A binder for this site on pyridoxamine 5-phosphate oxidase has a mixed chemical problem to solve. Greasy side chains lie among acidic ones, on a surface assembled from strands, loops and bits of helix. Covering the greasy parts means also accommodating the charges beside them, which are costly to take out of water.

The target sequence: MAGWADFEAQQPEFASRVRKLMRSRKHLTMATLRRDGSPRISGTEVQFAGGQLTIGSMPGAVKAMDLLRDGRIAIHGPTHDPVKSGSWRGEAKIAGRALETPAEGDAHAFWIDIDEVVITRLNEARDRLVIESWKPARGYRMTERA

The starting minibinder, 92 residues long: GLSPEAKRIIKARAAALREGERNGTLGEALRRVFGSEEARGWTKKERLWLLWDVLQSASAEDRDILYRLARYLRDNNNKTADSIIAFLRELR

Folding the sequences together gives this model.
Amino acid sequence: MAGWADFEAQQPEFASRVRKLMRSRKHLTMATLRRDGSPRISGTEVQFAGGQLTIGSMPGAVKAMDLLRDGRIAIHGPTHDPVKSGSWRGEAKIAGRALETPAEGDAHAFWIDIDEVVITRLNEARDRLVIESWKPARGYRMTERA
Amino acid sequence: GLSPEAKRIIKARAAALREGERNGTLGEALRRVFGSEEARGWTKKERLWLLWDVLQSASAEDRDILYRLARYLRDNNNKTADSIIAFLRELR
């Protein structure tokens, strides 16, 4: 079990790249579970408050009700096509379990107990897929594929 | 949401928890605060405000017990003070 602060402490350089990718645009995509266990895709925004990864929602929002019932969540950062010039950074995603934080009024907010963090990118030659991942118990891992 | 008075009380208790952390273990401080007569009347939201406030400045070692308590509170809505104290005792 680990929050963003624990991930960042273990992997500061990787966490920096993940944060930059997750914040490269305002709106992100998240997956939650409906009452019957089927997936739901929704828009979201993330913040890094008090050293933790957080999300918020409006009162009564269906995605917030999903998380109150079953905290399992996946968040995909903004997507970007590889550029022909300049740096290519890939795309980040985070899977975990939402834990409720306090929020004003009837709003709901959550911080994330992180299960896995992934960056998917191309290698320097731009001819192989590189998957960088981290899990609390396993630690950092990098693999390459064609 | 929380009344201004409830927010003030929670902030005062969060400060007491951080002070107790310097003078003992966080687990001991949590048992004392959650075992208080005042805490018996707290809602889930008030407990979450307290935990969130303490978490903001917690050391890496202390974050584990706070995560466990937050998860316990999430999974066991409307827990009594006695059940929370029993849970905290088992973490030791």

The binder meets the site mainly with its fourth and fifth helices. Each design below makes one or two replacements in the incumbent, the best design so far, and is compared with it. All structures here are computed, and every effect on binding is a prediction drawn from them, not a measurement.

## Design 1: Positions 52 and 74

Q: What's the binding verdict on W52S+R74W?

A: Unfavorable, with weaker binding predicted. The binder's Trp52, on helix 4, lies against the target's Gln52, Thr54, Thr101, Pro102 and Trp111, while Arg74 on helix 5 touches target Leu99. The variant cannot be placed reliably. Serine probably leaves much of the tryptophan's patch uncovered, though either replacement could be responsible.

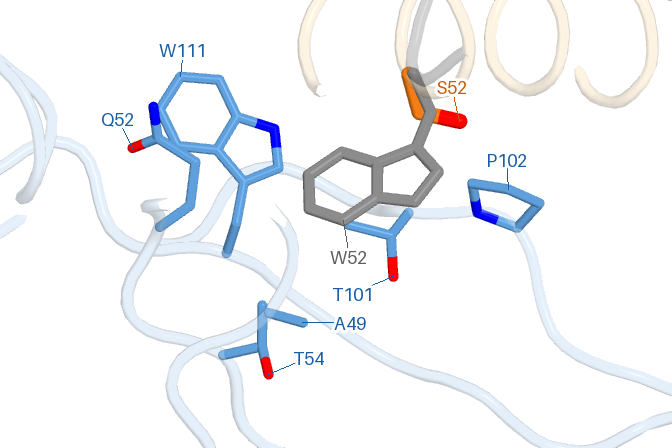
W52S laid onto the earlier pose near target Gln52, Pro102 and Trp111, with the old side chain gray, the new one orange and target residues blue. Throughout, dashed lines are the polar contacts of just the one model drawn; the description keeps to bonds found in a majority of the models.

## Design 2: Positions 45 and 63

Q: Does K45I+R63Y weaken binding?

A: Yes, the prediction is that it does. Binder Lys45, on helix 4, hydrogen-bonds to the backbone of target Gly105. Arg63, on helix 5, rests against target Ala5 and forms a salt bridge with Asp6. No dependable pose emerges. Isoleucine's side chain cannot donate a hydrogen bond and tyrosine has no positive charge, so either loss might matter.

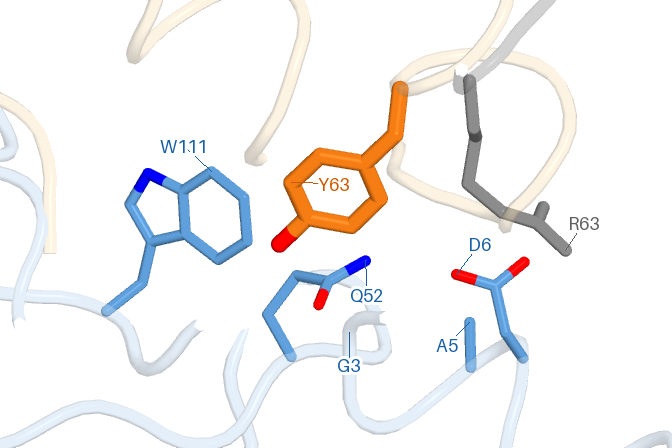
R63Y laid onto the earlier pose near target Ala5 and Asp6.

## Design 3: Positions 41 and 49

Q: If we introduce G41R+W49K, should we expect the binder to improve?

A: Yes, a large improvement is expected, and this becomes the incumbent. Binder position 41, on helix 3, makes no lasting target contact as glycine or arginine. On helix 4, Lys49 touches target Pro102 just as tryptophan did. Elsewhere, binder Arg74 gains a hydrogen bond to the backbone of target Leu67 and a contact with Asp70.

The contacts at the replaced positions don't explain the gain. Added positive charge may suit this acidic target, but the credit can't be divided between the replacements.

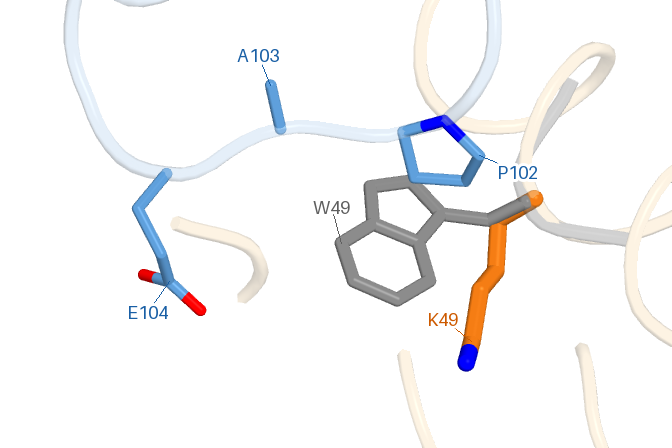
W49K beside target Pro102, Ala103 and Glu104.

## Design 4: Position 55

Q: What's the verdict on L55Y?

A: Strongly unfavorable, with much weaker binding predicted. The binder's Leu55, on helix 4, nestles against target Gln52 and Trp111. With tyrosine, the binding arrangement becomes uncertain. A longer, rigid ring tipped with a hydroxyl may not fit the space that leucine fills.

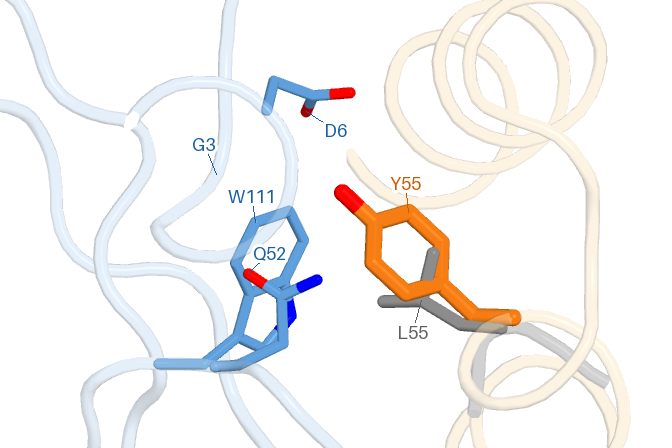
L55Y laid onto the earlier pose near target Gln52 and Trp111.

## Design 5: Position 70

Q: Does A70E weaken binding?

A: Yes, and by a wide computed margin. Binder Ala70, on helix 5, only grazes target Leu99 and Trp111, and the glutamate variant finds no convincing placement. A light contact need not mean spare room: the replacement probably pushes both bulk and charge toward a nonpolar surface.

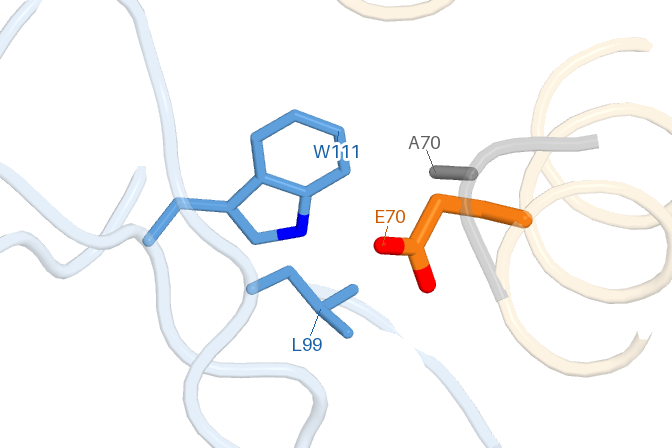
A70E near target Leu99 and Trp111.

## Design 6: Position 56

Q: If we introduce Q56F, should we expect an improvement?

A: No, expect a steep decline. The binder's Gln56, on helix 4, lies against target Gly50, and phenylalanine leaves the pose in doubt. Glycine presents little but backbone, which may suit a flexible, polar neighbor better than a stiff ring.

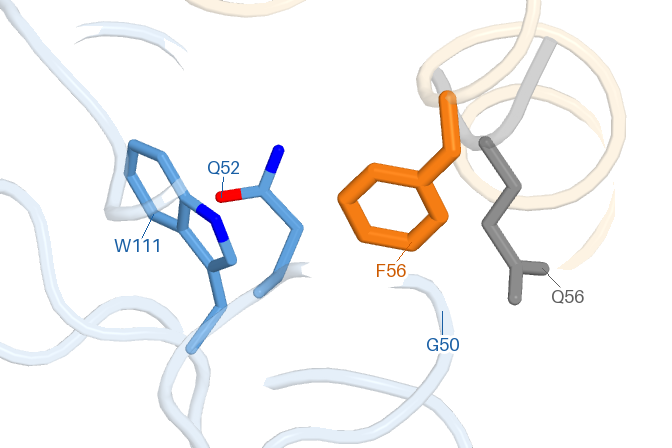
Q56F near target Gly50, Gln52 and Trp111.

## Design 7: Positions 44 and 48

Q: How does K44R+L48M fare?

A: Unfavorably, with weaker binding predicted. Both binder positions sit on helix 4 and face target Glu100. Arg44 keeps the salt bridge that lysine made, but Met48 only brushes the glutamate that leucine rested against. Farther off, binder Arg71 gains a salt bridge with target Asp115, and Arg63 loses touch with target Ala5. Looser packing is a plausible cause, though neither replacement is tested alone.

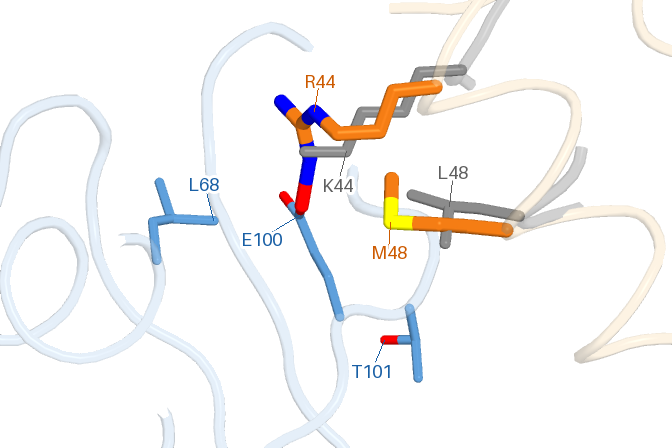
K44R+L48M near target Glu100 and Thr101.

## Design 8: Position 63

Q: Does R63N weaken binding?

A: Yes, severely, according to the prediction. With asparagine, the complex has no trustworthy pose. This neutral, shorter side chain cannot reproduce the binder arginine's salt bridge to target Asp6 and may fall short of Ala5. Tyrosine in design 2 also removed the charge, consistent with that ion pair being an anchor.

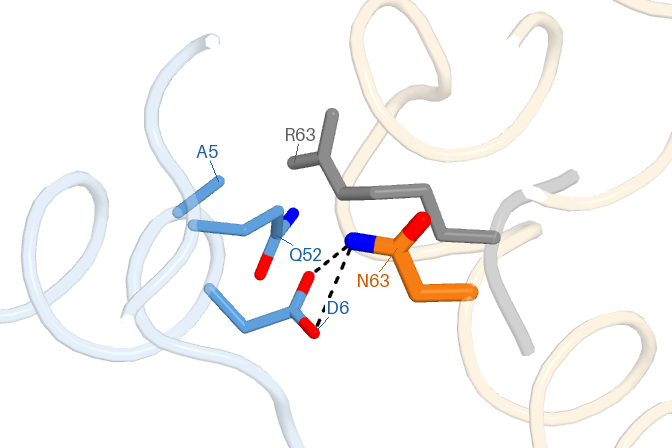
R63N near target Ala5 and Asp6.

## Design 9: Positions 49 and 63

Q: Should we expect K49L+R63N to improve the binder?

A: No, a large decline is expected. The binder gives up Lys49, which touches target Pro102, along with the arginine that pairs with target Asp6, and its placement is again unresolved. Since R63N is very damaging alone, we learn little about leucine except that it offers no rescue.

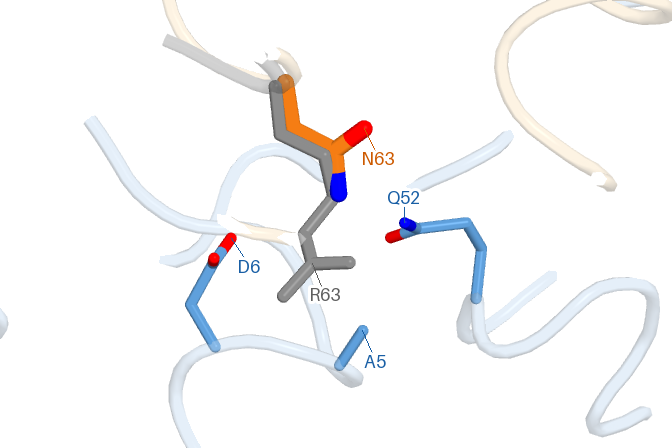
R63N laid onto the earlier pose near target Ala5, Asp6 and Gln52.

## Design 10: Position 68

Q: What's the binding verdict on R68W?

A: Very unfavorable, with far weaker binding predicted. Binder Arg68, on helix 5, leans on the target's Met1. Tryptophan might seem a natural partner for methionine, yet the variant settles into no reliable pose. That modest contact doesn't explain so large a drop; arginine's flexibility or charge may matter.

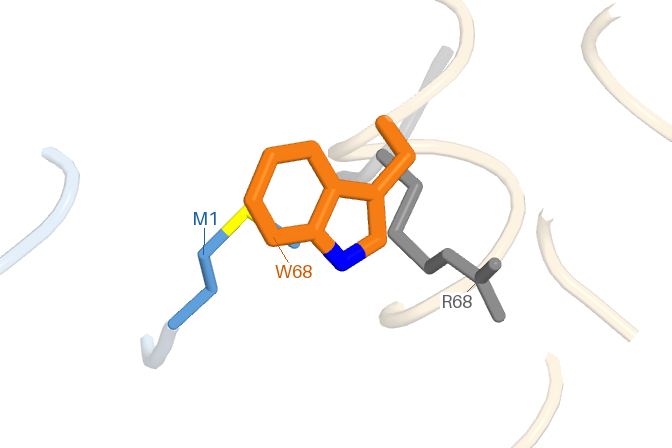
R68W laid onto the earlier pose near target Met1.

## Design 11: Positions 68 and 70

Q: Does R68T+A70K weaken binding?

A: Yes, the computed loss is large, and the pose is uncertain. Threonine lacks the reach of binder Arg68 toward target Met1, while lysine puts a long, charged chain where Ala70 skims target Leu99 and Trp111. Either could be at fault. Still, both charges have now fared poorly at position 70, which suggests it needs something small and neutral.

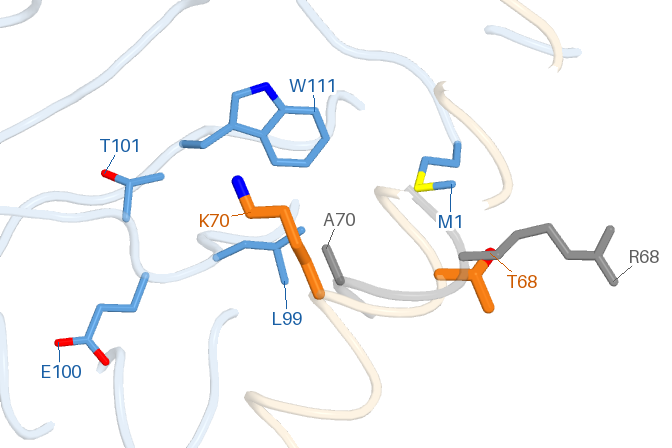
R68T+A70K near target Met1, Leu99 and Trp111.

## Design 12: Position 49

Q: If we introduce K49M, should we expect the binder to improve?

A: No, expect a sharp decline. Methionine resembles lysine in length and could in principle cover target Pro102, but the variant cannot be positioned with confidence. The binder's Lys49 may therefore contribute through its charge, near a target stretch carrying Glu100 and Glu104, although it shows no salt bridge. That reading also fits the earlier designs with neutral tryptophan or leucine here.

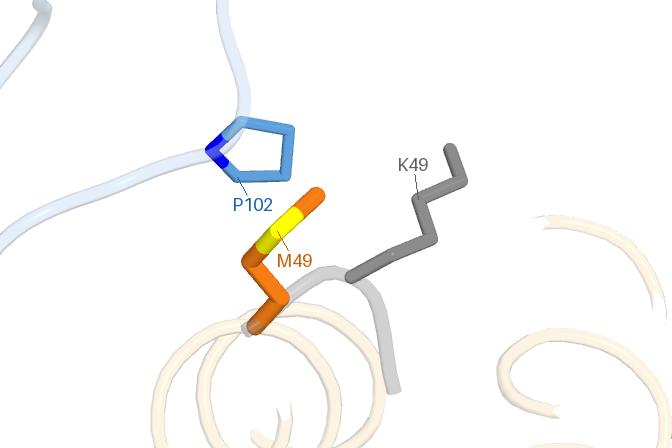
K49M beside target Pro102.

## Design 13: Position 48

Q: What's the verdict on L48I?

A: Favorable, with stronger binding predicted, so this is the new incumbent. The binder's leucine touches target Glu100; isoleucine keeps that contact and adds Thr101 and Pro102. The two residues have the same atoms, but isoleucine branches closer to the backbone, which apparently fits this stretch better. Unbranched methionine made looser contact in design 7, also pointing to shape.

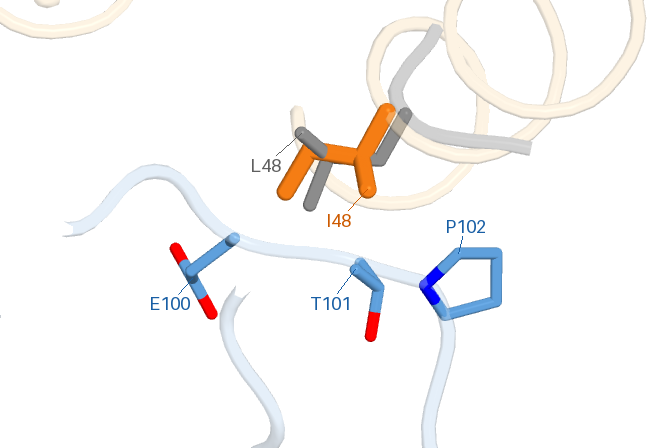
L48I against target Glu100, Thr101 and Pro102.

## Design 14: Position 71

Q: Does R71Y weaken binding?

A: No, it is predicted to strengthen it, and the replacement is carried forward. In the incumbent, binder Arg71 on helix 5 touches target Met1 and forms a salt bridge with Asp113, but also sits near the like charge of Arg97. Tyrosine lies against Met1, Arg97, Leu99 and Asp113, and hydrogen-bonds to Asp113. Relief from repulsion and broader packing seem to outweigh the lost salt bridge.

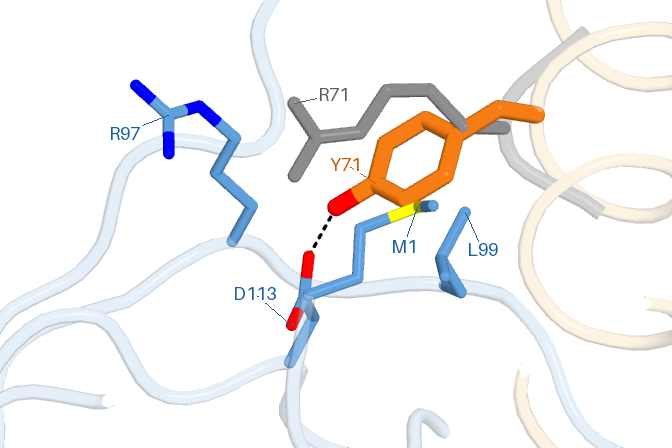
R71Y among target Met1, Arg97, Leu99 and Asp113.

## Design 15: Position 74

Q: Would R74H be expected to improve the binder?

A: No, expect a decline. By now binder Arg74 shows only its contact with target Leu99, and histidine keeps it, so the contacts don't account for the difference. Arginine's length or charge may help, as design 3 showed it can reach target Leu67 and Asp70.

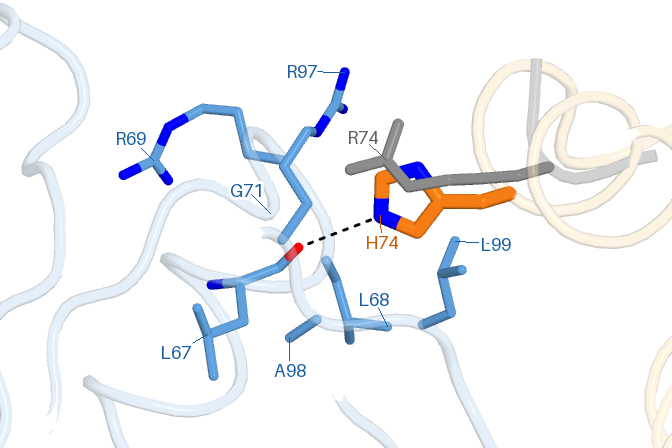
R74H near target Leu67, Arg97 and Leu99.

## Design 16: Positions 1 and 45

Q: What's the binding verdict on G1S+K45R?

A: Indifferent, with no real change predicted, so the incumbent stays. Gly1, in the loop at the binder's tip, grazes target Gly105, whereas serine makes no consistent contact. Arg45 preserves lysine's hydrogen bond to the Gly105 backbone and adds one to the backbone of target Ala103. An extra hydrogen bond need not pay, perhaps because water already satisfies such exposed groups.

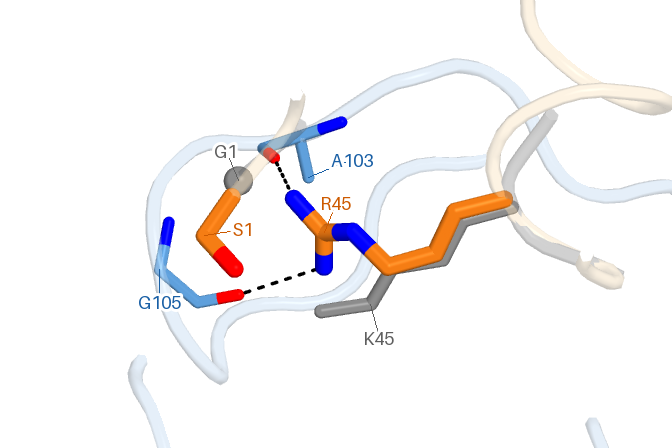
G1S+K45R near target Ala103 and Gly105.

## What this target wants

The best is design 14, which carries G41R+L48I+W49K+R71Y. It is predicted to bind far better than the starting design, with a confidently modelled interface.

Its sequence: GLSPEAKRIIKARAAALREGERNGTLGEALRRVFGSEEARRWTKKERIKLLWDVLQSASAEDRDILYRLAYYLRDNNNKTADSIIAFLRELR

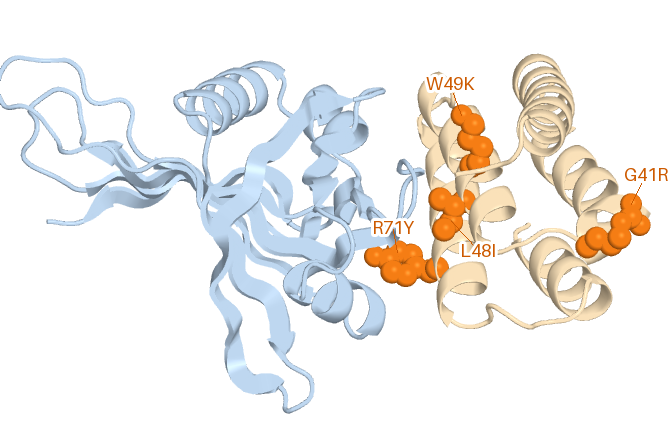
The final complex, with the target pale blue, the binder pale orange and the side chains that differ from the start as orange spheres.

The predictions favor a closely fitted center around target Trp111. The binder covers it with Trp52, Leu55 and Tyr67, with small Ala70 alongside. Tyr67, never replaced here, also hydrogen-bonds to target Asp6, Gln52 and the Gly3 backbone. Next to this center, binder position 48 does best with isoleucine along target Glu100 to Pro102, and position 71 with tyrosine, which can sit beside target Arg97 while bonding to Asp113.

Around the edge, the predictions favor long, positive side chains on the binder: Arg63 for target Asp6, Lys44 for Glu100, lysine or arginine at 45 for the Gly105 backbone, Lys49 by Pro102, Arg68 by Met1 and Arg74 by Leu99. Arg41 stays too, though its own contribution is unknown.

They argue against bulky rings at binder positions 55, 56 and 68, charged residues at 70, and neutral replacements at 49 and 63. Positive charge generally appears welcome on this acidic surface, except where it meets a positive charge of the target's own.